# Reading a Minibinder Interface on Archaeal Ribosomal Protein S8

## The target and its site

The target is 30S ribosomal protein S8 from Archaea, a component of the small ribosomal subunit that binds ribosomal RNA. The chain used here may be a single domain of it.

Target sequence: MAVDILADALNKIKLYDRNGKRECSVKYSKLLENVLIQLRDHGYVESVEKVEDGKGGRLEVKLKGAIKELAVIKPNKPVKKHEWYTIEAMYLPAIGYGRLIVTTPKGVITNEEAREQKLGGRLIAYVF

The binder is a 64-residue minibinder made of three helices. The first parent was this starting design:

Starting binder: GPEQKEEARSLLEHFDKLAKYIPPKQLVERLEAALEYYKNQGNTFMYEKVKARLEEAKAELAAQ

Folding the sequences together gives this model.
Amino acid sequence: MAVDILADALNKIKLYDRNGKRECSVKYSKLLENVLIQLRDHGYVESVEKVEDGKGGRLEVKLKGAIKELAVIKPNKPVKKHEWYTIEAMYLPAIGYGRLIVTTPKGVITNEEAREQKLGGRLIAYVF
Amino acid sequence: GPEQKEEARSLLEHFDKLAKYIPPKQLVERLEAALEYYKNQGNTFMYEKVKARLEEAKAELAAQ
Repeated sequence: MAVDILADALNKIKLYDRNGKRECSVKYSKLLENVLIQLRDHGYVESVEKVEDGKGGRLEVKLKGAIKELAVIKPNKPVKKHEWYTIEAMYLPAIGYGRLIVTTPKGVITNEEAREQKLGGRLIAYVF
Repeated sequence: GPEQKEEARSLLEHFDKLAKYIPPKQLVERLEAALEYYKNQGNTFMYEKVKARLEEAKAELAAQ
């Protein structure tokens, strides 16, 4: 049975943050690390640290209660470089409120960065 | 197919979550944008799913 490490981890982080927990430990993956870095850089989590545990590693996340919703977007829908405003309208509560996390040729970035750099990409997750 | 059903479930769950954070009139506008998006994609399956949800949102707005 396939395990979706990203979806499981993001749901755990959301639930812990909503319940006032200060820390959340999740299984390491490179994609997850890159997503969490974007959450940190945009103020949704306080810090992210990779910890080696002899089993592929873990990500230790410090929480700050800043997350209302956080979820993986399925399927990982491709977005053309001129479609960002339409896609943002489908997922985010207001213009400039919340973030879409996307994969692009330049790596994992936000919708705002992708729009500014005129890049398309694939949707990974939303946060607000 | 199964992939289309997953996409529909994911999107409709998202709109139900979004409805908690925006006014009903704005939810209708967001659903109308999604409807146009899937129309332009030629995705009849998703178009019909969004249309059904949009009609529910319009009915809720009209009942206010």

The structures described here were modelled, and every verdict on binding is a prediction drawn from a score of the modelled interface; nothing was measured in a laboratory.

The site on the target has three kinds of surface. One loop, around the target's Ile73, Lys74, Pro75 and Lys77, is rich in positive charge. A second stretch, from Ala89 through Met90 and Tyr91 to Pro93, is largely greasy, with exposed backbone. Between them lie strand residues, including Glu69, Tyr126 and Phe128. In the starting model, helix 1 of the binder ran across all three regions, while helix 2 covered the target's Met90 and its neighbors. Binder Glu7 paired with target Lys77, binder Leu18 sat against target Pro93, and binder Tyr37 lay over target Thr86, Ile87 and Met90.

Each mutant below was built on the parent, meaning the best design up to that point.

## Around the Pro93 loop

The first mutant carried one swap in helix 2, arginine 30 to lysine. It was predicted to be beneficial, and it became the new parent. Arg30 had packed against target Ala89 and hydrogen-bonded to the backbone of Pro93. Lys30 instead bonded to the backbone of Ala89 and Leu92 and rested against Pro93, while binder Gln26 picked up a bond to the Pro93 backbone. Both side chains are positively charged, so the gain may come from lysine's slimmer end fitting this loop better.

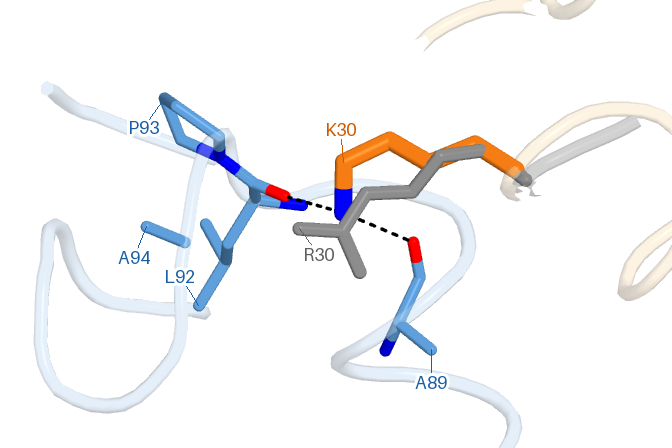
Close-up of arginine 30 to lysine, with the old side chain in gray, the new one in orange, and the target's Ala89, Leu92, Pro93 and Ala94 in blue. These views use one predicted model apiece and draw its polar contacts as dashes; the discussion ignores those that don't recur across predictions.

The next mutant combined leucine 18 to aspartate, in helix 1, with tyrosine 37 to leucine, in helix 2. Together they were predicted to be strongly deleterious, and the parent stayed. Leu18 had packed on target Pro93 and Phe128, and Tyr37 on Lys77, Thr86, Ile87 and Met90. With both changed, the model no longer placed the binder reliably on the target. A charged aspartate in a greasy pocket is a likely contributor, but this pair cannot show how much each swap cost.

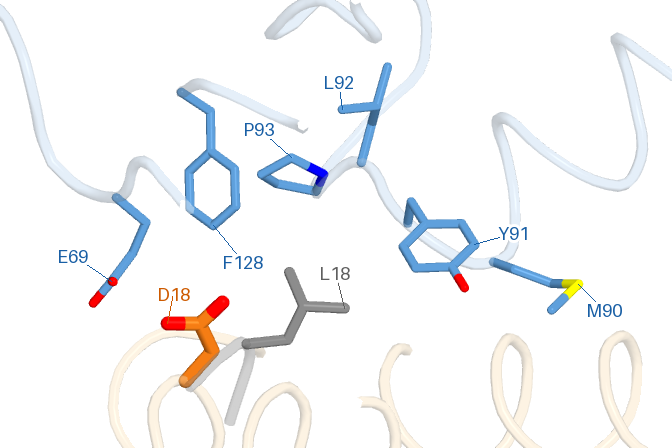
Close-up of leucine 18 to aspartate, laid onto the earlier design's pose, with the target's Glu69, Met90, Tyr91, Leu92, Pro93 and Phe128.

In helix 3, glutamate 56 was swapped to lysine. Predicted binding was essentially unchanged, so the parent was kept. Neither side chain had a lasting contact with the target, which probably explains why even a reversal of charge mattered so little. A hydrogen bond between binder Tyr38 and target Lys77 did disappear from the model, without a visible effect on the verdict.

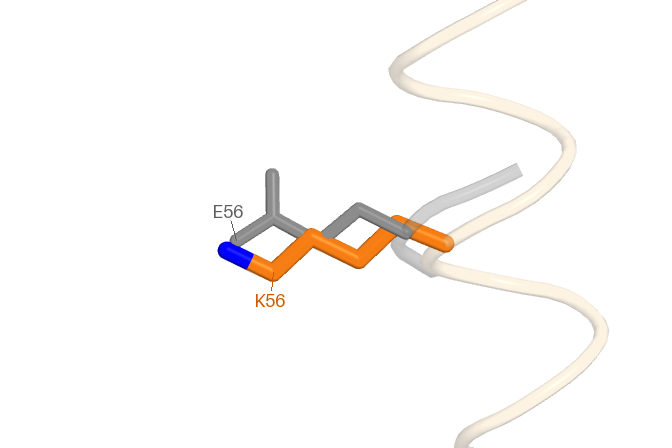
Close-up of glutamate 56 to lysine, where no target residue is close enough to be drawn.

Glutamine 26 to methionine came next, at the start of helix 2. The calculation rated it neutral, and the parent was again retained. Gln26 had hydrogen-bonded to the backbone of target Pro93, whereas Met26 made only slight contact with that proline. The lost bond was apparently worth little, or was offset by methionine's greasier character.

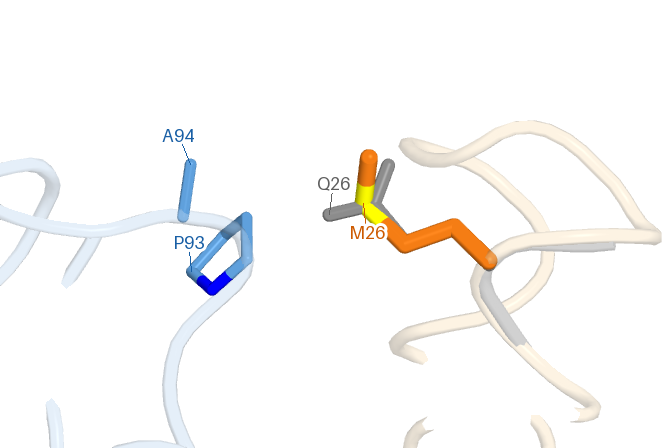
Close-up of glutamine 26 to methionine, with the target's Pro93 and Ala94.

## From the Lys74 loop to Glu83

Attention then moved to helix 1, where serine 10 was swapped to asparagine. This mutant was favored by the calculation and replaced the parent. Ser10 had hydrogen-bonded to the backbone of target Lys74 and packed on the same residue. Asn10 kept both contacts, added a bond to the backbone of Val72, and reached Ile73 as well. Asparagine is still small and polar but a little longer than serine, which may be what let it touch more of the loop.

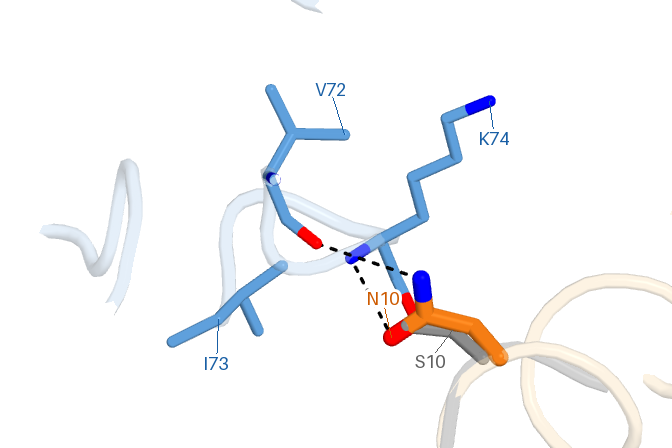
Close-up of serine 10 to asparagine, with the target's Val72, Ile73 and Lys74.

Two swaps in helix 2 followed together: glutamine 26 to threonine and glutamine 41 to lysine. As a pair they were expected to help, and both were carried into the new parent. Thr26 only grazed target Pro93, giving up the backbone bond of Gln26. Gln41 had made slight contact with target Glu83; Lys41 formed a salt bridge with it, though it also sat near the like-charged Lys80. The new salt bridge is a plausible source of the gain, but neither swap was tested alone. Elsewhere, binder Tyr21 lost a hydrogen bond to target Arg18.

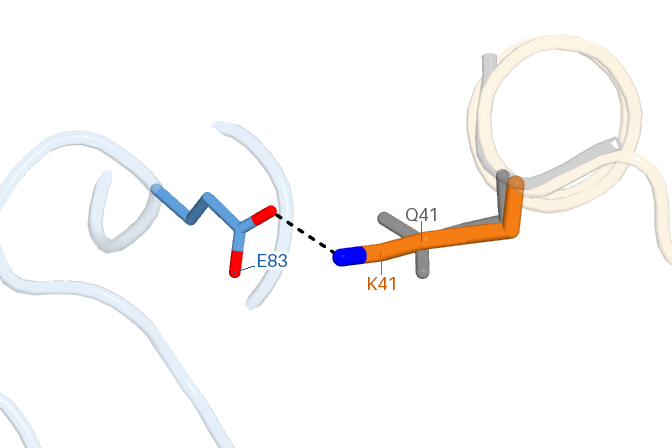
Close-up of glutamine 41 to lysine, with the target's Glu83.

The following mutant paired proline 23 to serine, in the loop between helices 1 and 2, with alanine 34 to threonine, in helix 2. It was predicted to be a far weaker binder, so the parent stood. Pro23 had no lasting contact with the target, while Ala34 packed on target Met90. After the swaps, the model gave no dependable placement for the complex. Threonine's extra bulk might crowd Met90, and losing a rigid proline might loosen the loop, but the pair leaves those possibilities unseparated.

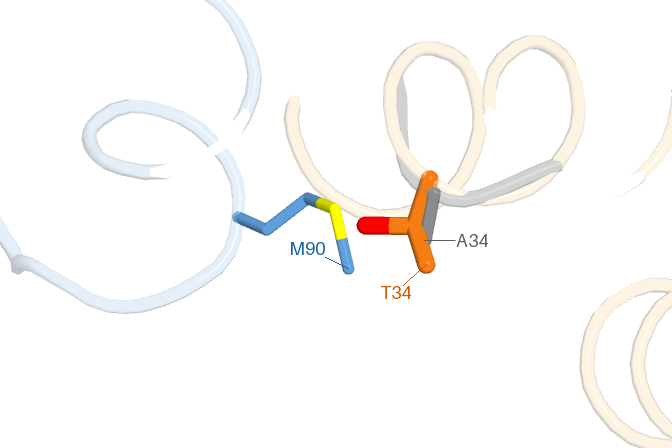
Close-up of alanine 34 to threonine, laid onto the earlier design's pose, with the target's Met90.

## The charged side of helix 1

Lysine 17 was then swapped to histidine. Predicted binding was greatly reduced, and the parent did not change. Lys17 had packed on target Glu69, despite lying close to the positively charged Lys14 of the target. His17 kept no lasting contact with the target at all. Lysine offers a long chain with a full positive charge, a good match for a glutamate, and histidine supplies less of both.

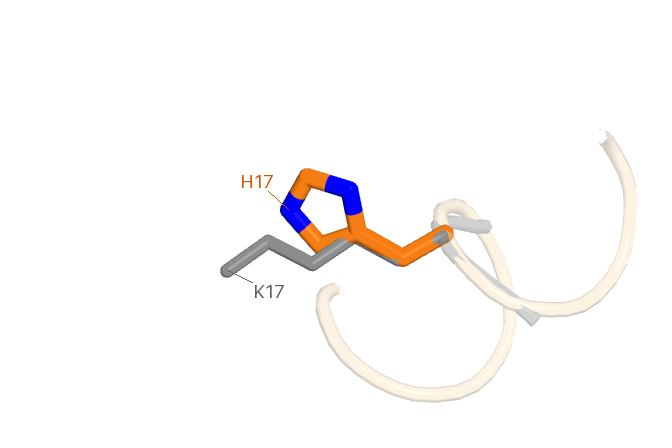
Close-up of lysine 17 to histidine, with the old binder laid onto the new pose and no target residue close enough to be drawn.

Near the start of the same helix, glutamate 7 was swapped to leucine. The calculation disfavored this mutant heavily, and the parent remained in place. Glu7 had packed on target Pro75 and formed a salt bridge with target Lys77. Leu7 still packed on the proline, but it has no charge to offer the lysine. A new hydrogen bond from binder Tyr37 to Lys77 did not make up the difference, which suggests that the salt bridge was important here.

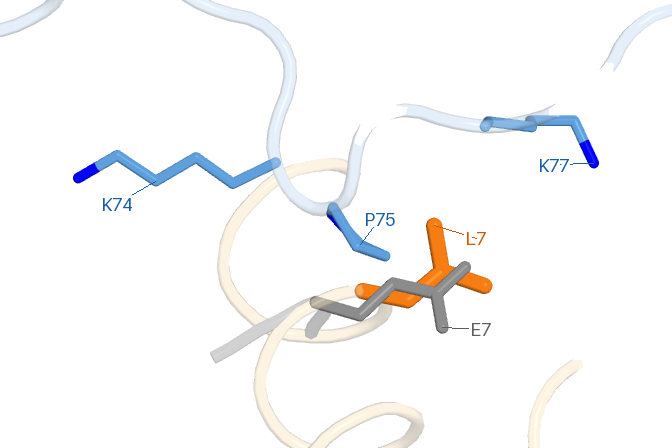
Close-up of glutamate 7 to leucine, with the target's Lys74, Pro75 and Lys77.

## The middle of helix 2

Here two neighbors changed at once, alanine 33 to lysine and alanine 34 to glycine. The double mutant was predicted to be neutral, and the parent was kept. Residue 33 made only light contact with target Thr86, Ala89 and Met90 both before and after. At position 34, the packing of alanine on Met90 shrank to a slight touch with glycine. Binder Tyr21 regained its hydrogen bond to target Arg18, which may have balanced that loss, although two opposing effects from the swaps themselves could also have cancelled.

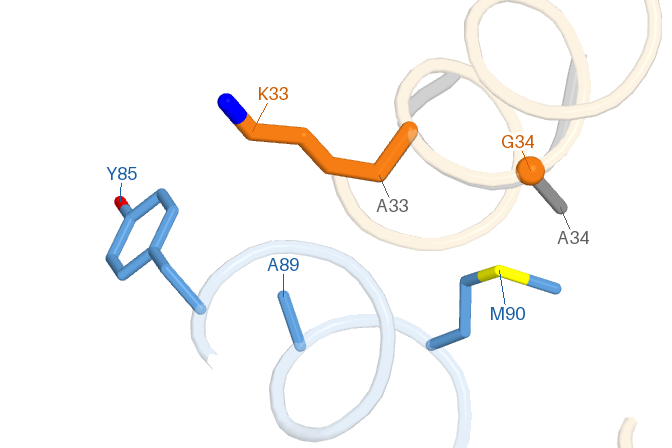
Close-up of alanine 33 to lysine and alanine 34 to glycine, with the target's Tyr85, Ala89 and Met90.

## Position 10 and the loop between the helices

Position 10 was revisited with asparagine 10 to histidine. This was expected to hurt binding, and the parent was unchanged. His10 kept the hydrogen bonds to the backbone of target Val72 and Lys74, but it no longer packed on Ile73. Binder Glu6 also lost its packing on Lys74. New contacts appeared from binder Lys30 to the Pro93 backbone and from Tyr38 to Lys77, evidently without compensating. Histidine's bulkier ring may fit less neatly against this loop.

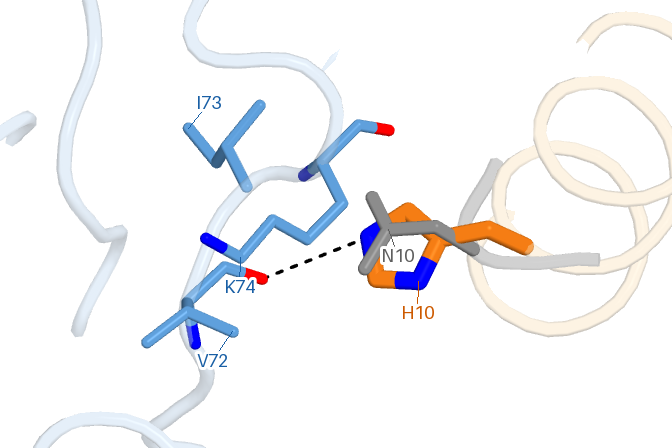
Close-up of asparagine 10 to histidine, with the target's Val72, Ile73 and Lys74.

In the loop after helix 1, isoleucine 22 was swapped to valine. The prediction barely moved, and the parent carried on. Both side chains packed on target Pro93. They are similar greasy, branched groups, so losing one carbon probably left that contact largely intact.

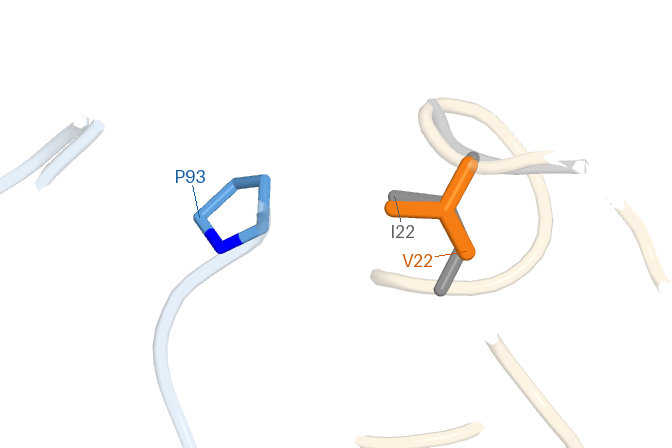
Close-up of isoleucine 22 to valine, with the target's Pro93.

Asparagine 10 to arginine was the next swap in helix 1. It was predicted to be deleterious, leaving the parent as it was. Arg10 still packed on target Lys74 but lost the backbone hydrogen bonds to Val72 and Lys74, along with the contact to Ile73. Contacts elsewhere shifted just as they had with histidine. Placing a positive charge beside a target lysine is a likely part of the penalty.

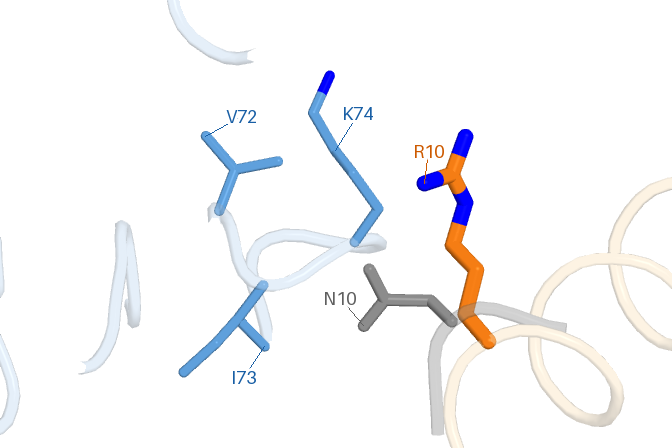
Close-up of asparagine 10 to arginine, with the target's Val72, Ile73 and Lys74.

## Along helix 1 once more

Lysine 17 was tried again, this time swapped to phenylalanine. The mutant was expected to be a weaker binder, and the parent held its place. Phe17 still packed on target Glu69, so contact alone did not preserve the prediction. Phenylalanine cannot offer the positive charge that suits a glutamate, a reading that also fits the histidine result.

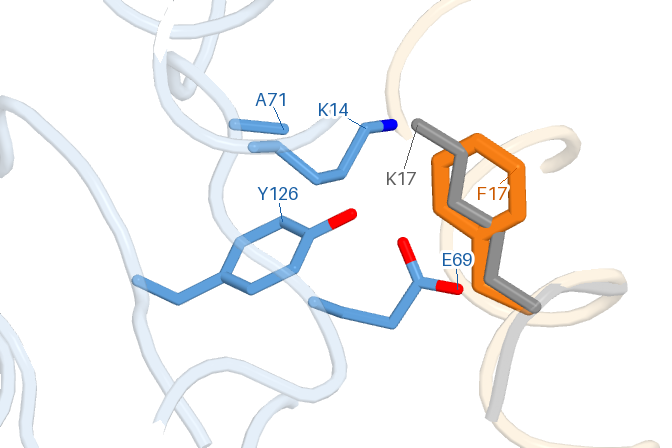
Close-up of lysine 17 to phenylalanine, with the target's Lys14, Glu69, Ala71 and Tyr126.

Another double mutant joined asparagine 10 to glycine with alanine 33 to leucine, in helix 2. Predicted binding was reduced, and neither swap was adopted. Gly10 lost every lasting contact that Asn10 had made with target Val72, Ile73 and Lys74. Leu33 still made only light contact, now with Ala89 alone. The missing side chain at position 10 is a reasonable suspect, but the contribution of Leu33 is unknown.

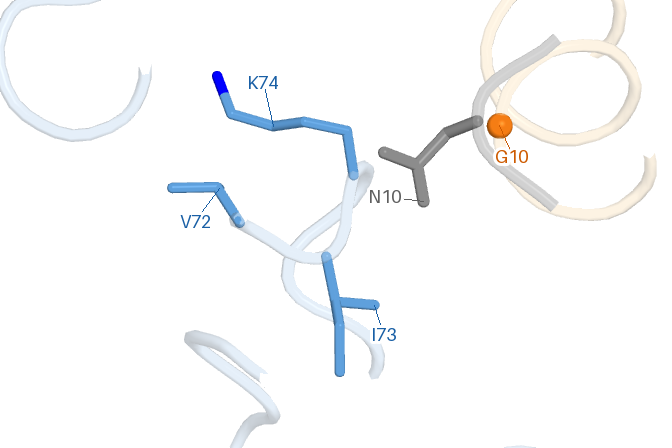
Close-up of asparagine 10 to glycine, with the target's Val72, Ile73 and Lys74.

Leucine 18 to aspartate then returned, now on its own. It was predicted to be severely deleterious, and the parent was retained. Leu18 had packed on target Pro93 and Phe128; with Asp18, the model again failed to settle on a credible bound arrangement. This single swap shows that aspartate here is enough to spoil the prediction, probably because a charged group is poorly suited to a greasy pocket. What leucine at position 37 would do alone remains open.

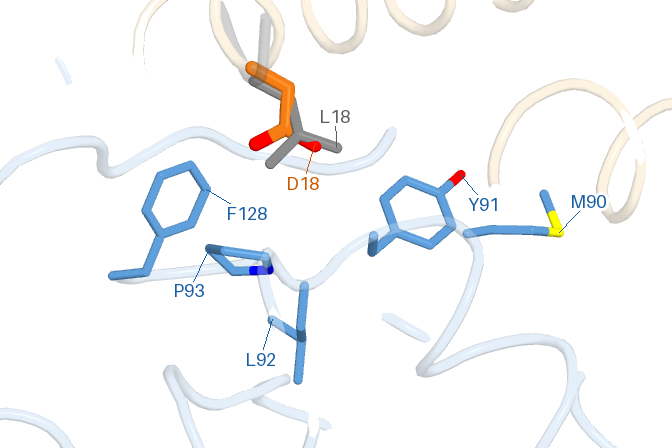
Close-up of leucine 18 to aspartate, laid onto the earlier design's pose, with the target's Met90, Tyr91, Leu92, Pro93 and Phe128.

Phenylalanine 15 was swapped to glycine, also in helix 1. Predicted binding fell sharply, and the parent stayed. Phe15 had only brushed target Met90, so its direct contact does not explain so large a drop. The model could not place the mutant with confidence. Glycine makes helices more flexible, so the damage may lie in the binder's own fold.

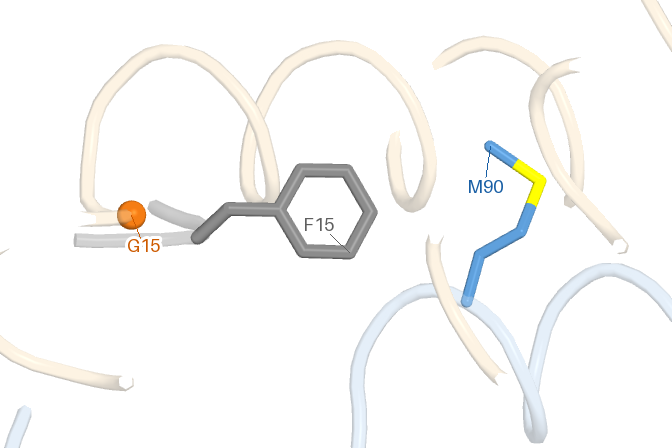
Close-up of phenylalanine 15 to glycine, laid onto the earlier design's pose, with the target's Met90.

## The final design

The best design was therefore the parent that carried lysine 30, asparagine 10, threonine 26 and lysine 41. It was predicted to be a far stronger binder than the starting design, and its modelled interface was a confident one.

Final binder: GPEQKEEARNLLEHFDKLAKYIPPKTLVEKLEAALEYYKNKGNTFMYEKVKARLEEAKAELAAQ

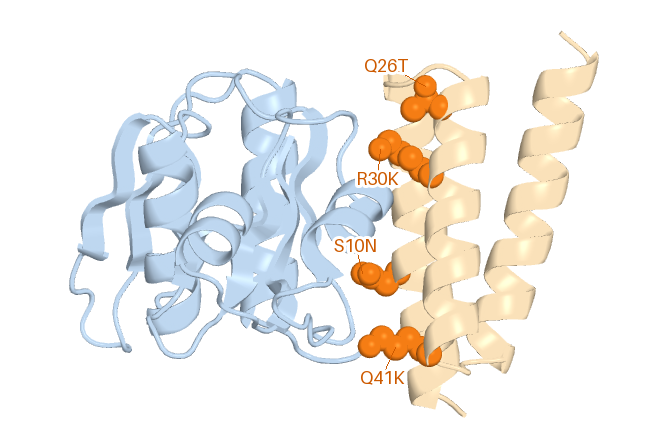
The whole final complex, with the target in pale blue, the binder in pale orange, and the side chains that differ from the start shown as orange spheres.

## What this target wants from a binder

The predictions favor a helix 1 that matches the site's changing chemistry along its length. Near target Lys77, position 7 wants a negative charge: leucine kept the packing on Pro75 yet fared far worse. Position 10 wants a small polar side chain that reaches the backbone of Val72 and Lys74. Asparagine was preferred to serine, histidine and arginine; glycine also did worse, but only alongside a second swap. At position 17, lysine suits target Glu69 better than histidine or phenylalanine did. Position 18 should stay greasy against Pro93 and Phe128, and aspartate there should be avoided. Phe15 also looks worth keeping, perhaps for the binder's own structure, though only glycine was tried.

Helix 2 asks for lysine rather than arginine at position 30, beside the exposed backbone of the Ala89 to Pro93 stretch. Lysine 41 facing target Glu83 is promising, but its benefit was seen only together with threonine 26. Tyr37 covers a broad patch around target Met90, yet its importance was never isolated. Near the same methionine, alanine 34 is a sensible default: glycine was tolerated and threonine was not, each in the company of another swap.

Some positions appear more forgiving. Valine can stand in for isoleucine 22, methionine for glutamine 26, and a change of charge at position 56, away from the target, made little difference. Overall, the predictions favor opposite charges facing the target's charged residues, greasy side chains against Pro93 and Phe128, and compact polar groups where the backbone is exposed. They warn against burying charge in the greasy pocket, and against judging a swap by its contacts alone.